Substitutions in a minibinder against a cyanobacterial protein

The target is methylmalonic aciduria and homocystinuria type D protein from Cyanobacteriota.

Target sequence: MNPSETLTVKRNNQTFTVEISIHPPSDYVQEHLQELLPNWQNDSVSVIIFLQQTQMPLTEISPEVEAEKNILLDNFIRWSDLVANWLGDRDYPTDAFDPRTGYPRRSSPGTLSHKDVPAVHAALGYPIEKNGDCATIIHPLWGTAVYPSVMISAAPIPEILTALHSNLLDHG

Starting binder: MTKEAKKELSKLLRNYAKASDAYFGQKRFIELVGNASDEAKKKLAELGAVYDEKSNALAAFLNRIYGPNAKHFYIDLGPDDD

In silico complex, binder last:
């Protein structure tokens, strides 16, 4: 297991705990890149995994869980837009998969959708807990209190690291 | 990663971002005007050299900390960048 360090990010007077990591694409993404992102001409991509700690496990159906998911979704949308704009301005195709649907937020969608939970399992080795048709990640420190979301970029690793630092961490 | 290494990484990333902004800004300027002067092209080359220098420094650091065969990178930055 590769340890990662958590980041504390403030937004709207609230503090969020997030882990961000960069990985090669899973076999699924690599084999199906054209079906996920049909207009991309790139053969070499990286996936960027955001894991946000939640205040409660997200396995229940309740107004509190839905409110939490909406807050964390909004965080991801804002962060991923900043990163995708920065990398896109430098001519590196970059996108985020909508955590609700698995379709790209900026690019034309293809015939397949991205699956965040299997992608996290493939990249980080974290186990999956299945409850019927639902699947959740088991984080080594947070258990099932975790919200996964994924970006994809054709940028080299140093550019992605710089984009993340400049737009999420070095925002004095 | 140690606190000292996190500070070094943050500095390298900031330097790279600054060089990147300067280089890609000049590149976009040249594309916008469509008939760039020799001076504008020389400036682009100079900014490109600085950008390459900062890229190489960052790559060397990443190779030293993660190893040349690393495929997985974690955002592990120091708490104090200033």
């Amino acid at each position: 297991m590769n340890p990662s360090e958590t980041l504390t990010v403030k937004r709207n007077n609230q503090t969020f705990t997030v882990e961000i990591s960069i990985h090669p694409p899973s076999d699924y993404v690599q084999e199906h890149l054209q079906e996920l992102l049909p207009n991309w001409q790139n053969d070499s991509v990286s996936v960027i995994i955001f894991l946000q700690q939640t205040q409660m496990p997200l396995t229940e159906i309740s107004p509190e869980v839905e409110a939490e998911k909406n807050i964390l979704l909004d965080n991801f949308i804002r962060w991923s837009d900043l990163v995708a704009n920065w990398l896109g301005d430098r001519d590196y195709p970059t996108d985020a998969f909508d955590p609700r649907t698995g379709y790209p937020r900026r690019s034309s969608p293809g015939t397949l959708s991205h699956k965040d939970v299997p992608a996290v399992h493939a990249a980080l080795g974290y186990p999956i807990e299945k409850n019927g048709d639902c699947a959740t990640i088991i984080h080594p420190l947070w258990g099932t209190a975790v919200y996964p979301s994924v970006m994809i970029s054709a940028a080299p690793i140093p550019e992605i690291l710089t984009a993340l630092h400049s737009n999420l961490l070095d925002h004095g | 990663m140690t606190k000292e290494a996190k500070k070094e990484l943050s500095k390298l990333l900031r330097n790279y971002a600054k060089a990147s902004d300067a280089y890609f800004g000049q590149k976009r300027f040249i594309e916008l005007v469509g008939n760039a002067s020799d001076e504008a092209k020389k400036k682009l080359a100079e900014l490109g050299a600085v950008y390459d220098e900062k890229s190489n420094a960052l790559a060397a650091f990443l190779n030293r900390i993660y190893g040349p065969n690393a495929k997985h990178f974690y955002i592990d930055l120091g708490p104090d960048d200033d």

All structures and binding changes here are computed predictions, not measurements.

Q: I need a binder at least as good as the starting design. Does the R14->Q, F73->I mutant clear that bar?

A: No, it is predicted to fall far short. In the starting binder, R14 in helix 1 forms a salt bridge with target D170, while loop residue F73 pairs backbones with target I22 and rests against I157. The mutant cannot be placed reliably, and this pair alone cannot show which substitution is responsible.

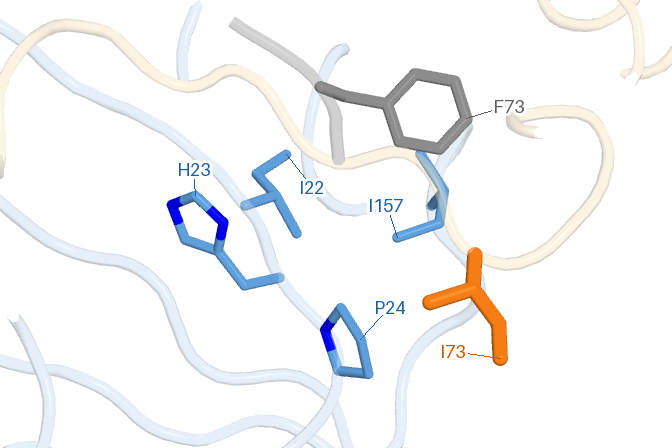
F73->I overlaid on the earlier pose, with the old side chain gray, the new one orange, and target I22, H23, P24 and I157 blue. The close-ups each come from a single predicted structure, whose polar contacts are dashed; the text counts only contacts that most of the models share.

Q: Is binding enhanced by F73->I alone?

A: No, predicted binding is greatly diminished. This substitution is enough to leave the binder without a dependable pose. Isoleucine is still hydrophobic, but its shorter, branched shape probably cannot replace the ring against target I157.

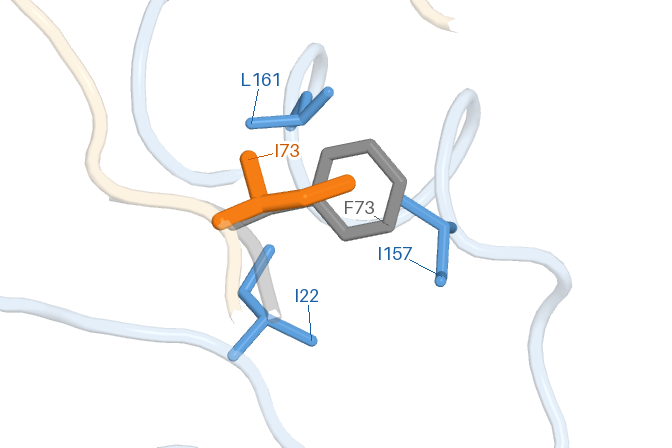
F73->I with target I22, I157 and L161.

Q: Do L13->I and H72->R confer improved recognition of the target?

A: No, modelled recognition worsens sharply. Binder L13 in helix 1 nestles against target L161, T162 and H165. The binder's loop residue H72 hydrogen-bonds to target H23 and touches P24. With both replaced, no clear binding mode emerges, and either could be at fault.

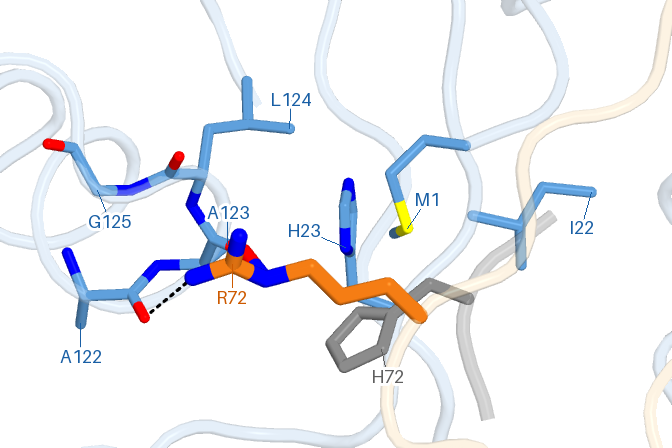
H72->R with target I22, H23, A123 and L124.

Q: Is the F73->Q mutant at least as good as the current lead?

A: No, it is predicted to fall well below it, and its placement is uncertain. Glutamine offers a polar amide where the ring met target I157. Since isoleucine also fails, the position seems to prefer an aromatic side chain.

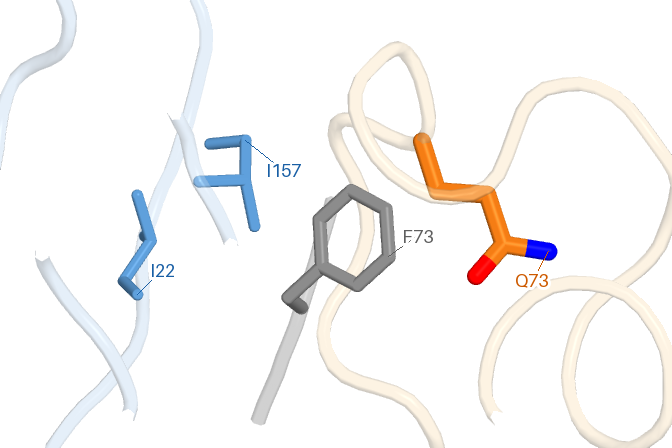
F73->Q overlaid on the earlier pose, with target I22 and I157.

Q: Is binding enhanced by S20->E with D81->Y?

A: No, computed binding drops steeply. Binder S20 in helix 1 hydrogen-bonds to target R90, whereas D81 in the binder's tail has no lasting contact. Glutamate could in principle pair with arginine, but the mutant finds no convincing pose. Crowding at position 20 is possible, though neither substitution is tested alone.

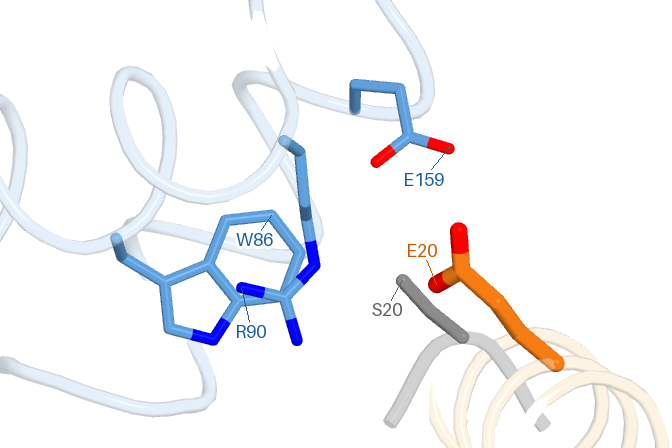
S20->E with target W86, R90 and E159.

Q: Do A17->H and Y51->R improve recognition?

A: No, predicted recognition is much worse. Binder A17 in helix 1 grazes target T162 and S166, and binder Y51 in helix 2 hydrogen-bonds to target E159. Histidine may be too bulky for the alanine's place, but the modelled complex is too uncertain to confirm that.

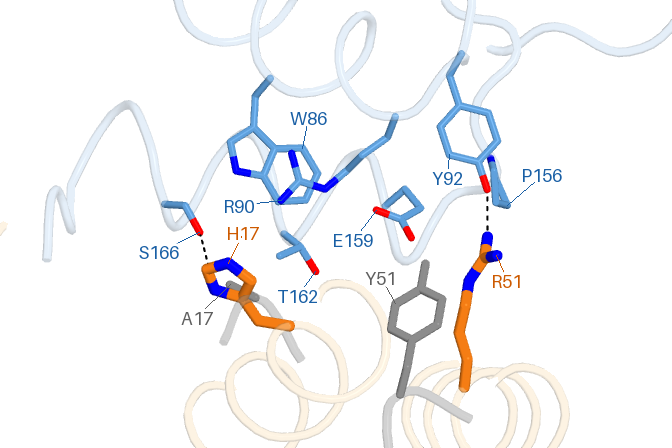
A17->H and Y51->R with target R90, Y92, E159, T162 and S166.

Q: Does the F24->D mutant meet the bar set by the current lead?

A: No, it is predicted to miss by a wide margin. Binder F24 in helix 1 lies against target R90, and the mutant has no reliable pose. Aspartate offers a complementary charge, so the ring's broad surface probably matters more here than added attraction.

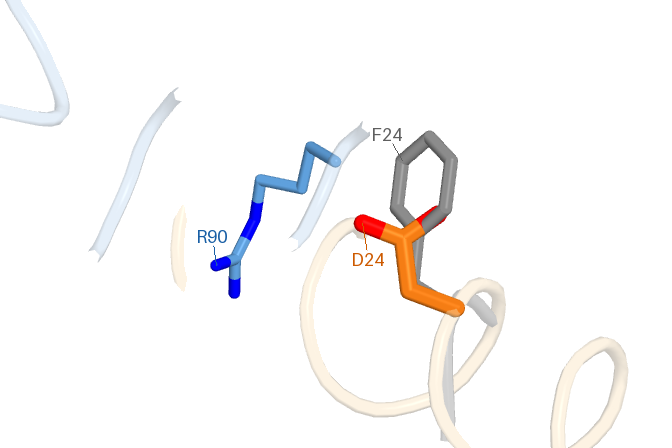
F24->D overlaid on the earlier pose, with target R90.

Q: Is binding enhanced by H72->F?

A: No, expected binding is much diminished, with no settled placement. Phenylalanine keeps a ring but cannot make histidine's hydrogen bond to target H23, which suggests that polarity matters at this loop position.

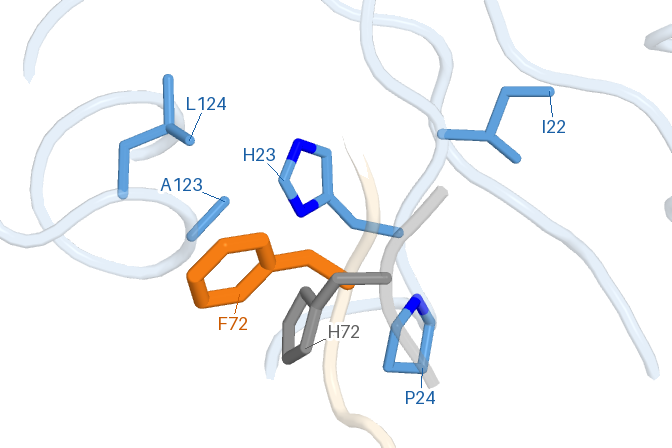
H72->F with target I22, H23, P24, A123 and L124.

Q: Do H72->Q and I75->V confer improved recognition?

A: No, predicted recognition worsens. In the current lead, loop residue I75 pairs backbones with target I20 and sits among target L7, I20 and L164. The mutant shifts, so that V75 meets target D133 instead. Its Q72 leaves target H23 and P24 for the backbone of V146 and contacts with Y147 and P148. Together the substitutions seem to loosen the loop's anchorage.

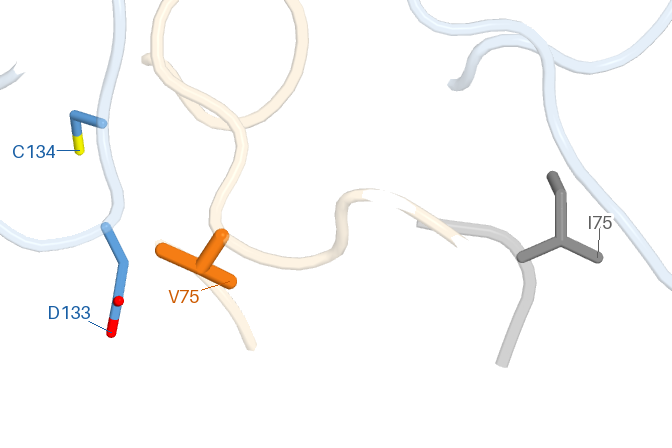
I75->V with target D133 and C134, the old binder overlaid on the new pose.

Q: Does the A17->N, F73->Y mutant at least equal the current lead?

A: No, it is predicted to fall far behind, so the starting design remains the current lead. Asparagine adds bulk near target T162 and S166, and tyrosine adds a hydroxyl to the ring by target I157. No trustworthy pose results, and the two effects cannot be separated here.

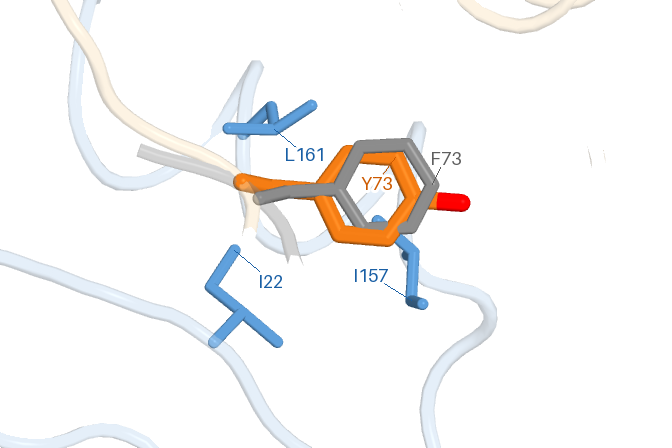
F73->Y with target I22, I157 and L161.

Q: Is binding enhanced by I75->L?

A: Yes, predicted binding is greatly enhanced, and this mutant becomes the current lead. Binder L75 keeps the backbone bond to target I20 and the packing with I20 and L164, and here touches target L169 in place of L7. Binder R14 gains contact with target H165, while binder L77 loses target L169. Leucine branches farther from the backbone than isoleucine, which may fit this hydrophobic patch better.

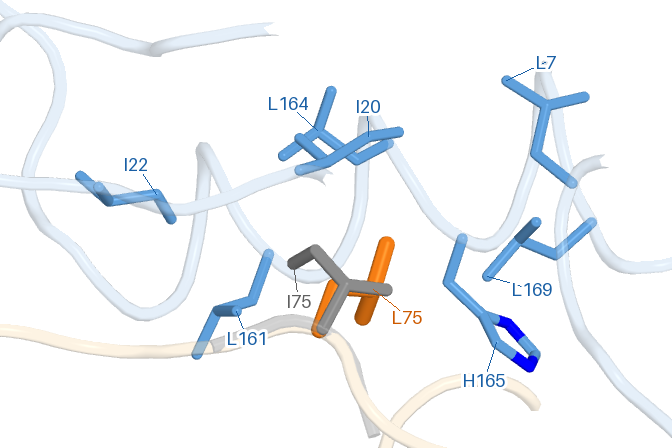
I75->L with target L7, I20, L164 and L169.

Q: Does Y51->R on its own improve recognition?

A: Yes, modelled recognition improves, and R51 is carried forward with L75. The hydrogen bond to target E159 becomes a salt bridge, a plausible source of the gain, and the backbone of binder G78 now bonds to target E5 and T6. This casts suspicion on A17->H in the earlier pair, although that mutant also lacked L75.

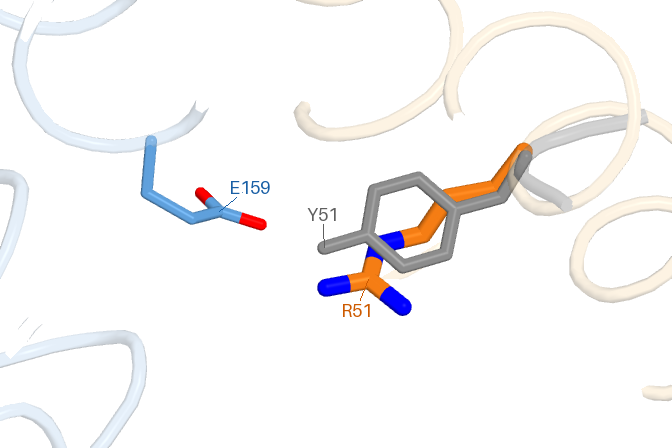
Y51->R with target E159.

Q: I need to match or beat the current lead. Does R28->Q with P79->S manage that?

A: Yes, it is predicted to roughly match it, though neither substitution is kept. Binder R28 in helix 1 hydrogen-bonds to the backbone of target D89. Glutamine gives up that bond, which therefore appears dispensable. Binder loop position 79 makes no persistent contact as either proline or serine.

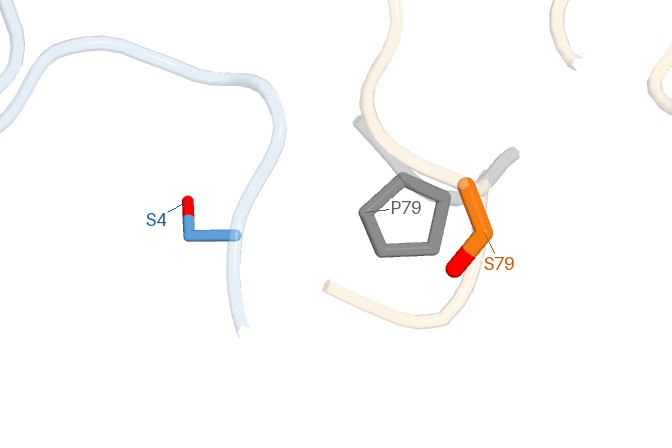
P79->S with target S4.

Q: Is binding enhanced by Y16->R with F73->Y?

A: No, computed binding is greatly diminished. Binder Y16 in helix 1 lies against target E159 and T162 and hydrogen-bonds to E159. Arginine keeps the packing, forms a salt bridge with E159 and bonds to T162, while binder Y73 retains phenylalanine's contacts. However, binder R14 loses salt bridges to target E5 and D170, and binder S10 loses a hydrogen bond to target E5. The local contacts do not explain the drop, but these distant losses may contribute.

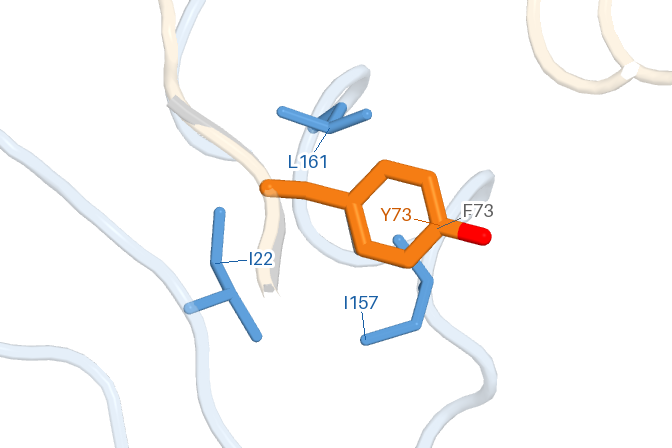
F73->Y with target I22, I157 and L161.

Q: Do S55->F and F73->Y confer improved recognition?

A: Yes, predicted recognition improves, and both join the current lead. Binder S55 in helix 2 has no stable contact, but phenylalanine reaches target P156 and P158, whose rings suit aromatic packing. Binder Y73 again keeps its contacts with target I22 and I157. Elsewhere, binder K27 gains a salt bridge to target D91, while binder S10, R14 and Y74 lose links to target H165, D170 and H23, respectively. The proline packing is a plausible explanation, but S55->F is never tested alone.

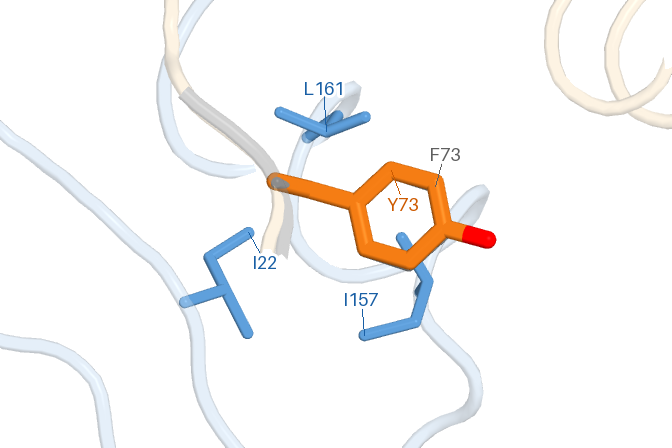
F73->Y with target I22, I157 and L161.

Q: Does the Y16->L, Y74->N mutant measure up to the current lead?

A: No, it is predicted to fall far short. Binder L16 touches target P158 and T162 but cannot hydrogen-bond to E159. In the binder's loop, Y74 covers target S21 and L124, whereas asparagine only brushes I20 and S21. Binder H72 also loses target P24. Removing either tyrosine could be costly, and new contacts, including a hydrogen bond from binder R51 to target Y92, do not compensate.

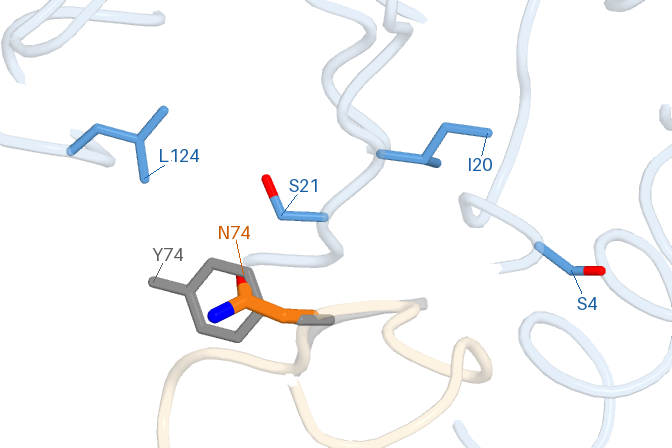
Y74->N with target S4, I20, S21 and L124.

Q: Is binding enhanced by S10->K?

A: No, predicted binding is essentially unaltered, and the current lead stands. Serine and lysine both merely skim target H165 from helix 1, suggesting a peripheral position. Binder R14 regains its salt bridge with target D170 without evident benefit.

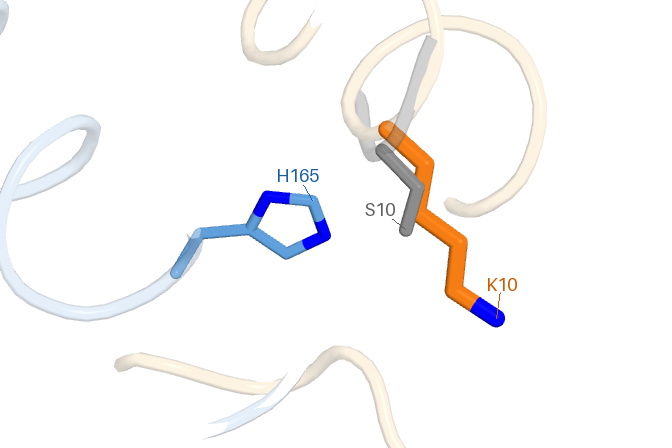
S10->K with target H165.

Q: Does D76->H improve recognition?

A: No, modelled recognition is about the same, so D76 stays. This binder loop aspartate sits close to the similarly charged target E5, while histidine lies against target T6 and E19. Relieving that apparent repulsion brings no clear gain, so it probably costs little.

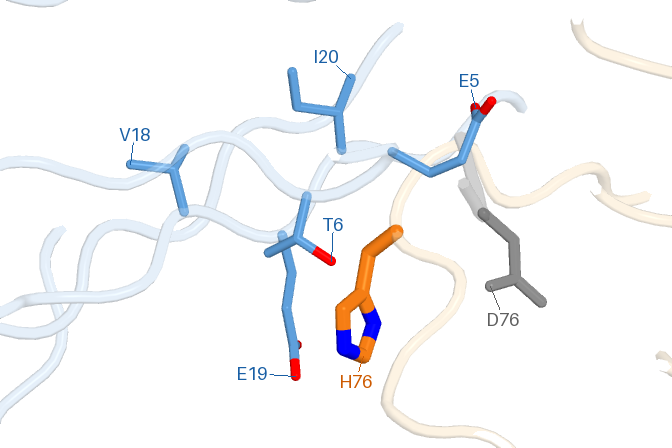
D76->H with target E5, T6 and E19.

The best design overall carries Y51->R, S55->F, F73->Y and I75->L, and is predicted to bind far better than the start.

Final binder: MTKEAKKELSKLLRNYAKASDAYFGQKRFIELVGNASDEAKKKLAELGAVRDEKFNALAAFLNRIYGPNAKHYYLDLGPDDD

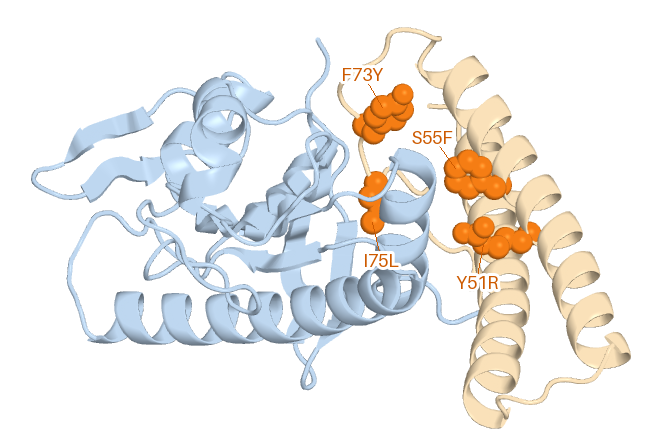
The whole final complex, with the target pale blue, the binder pale orange and side chains that differ from the start as orange spheres.

The predictions favor a binder whose loop pairs backbones with target I20 and I22 and presents leucine at position 75 to target L7, I20, L164 and L169. Nearby, they favor histidine at binder position 72 and an aromatic ring at 73, with no demonstrated advantage of tyrosine over phenylalanine. Tyrosine at 74 is probably worth keeping.

On the helices, they favor binder F24 against target R90, supported by binder S20 and D21. Arginine is preferred at binder position 51, although its salt bridge to target E159 is not a steady feature of the final model. Binder L13, Y16, F55, L58 and L62 supply hydrophobic and aromatic packing along the target from P156 to H165, though none is tested singly.

The substitutions to avoid are isoleucine or glutamine at binder position 73, phenylalanine at 72 and aspartate at 24. Paired mutants also suggest caution about enlarging binder A17 or S20, or replacing L13, Y16 or Y74. Binder positions 10, 28, 76 and 79 accept the substitutions tried with little predicted effect.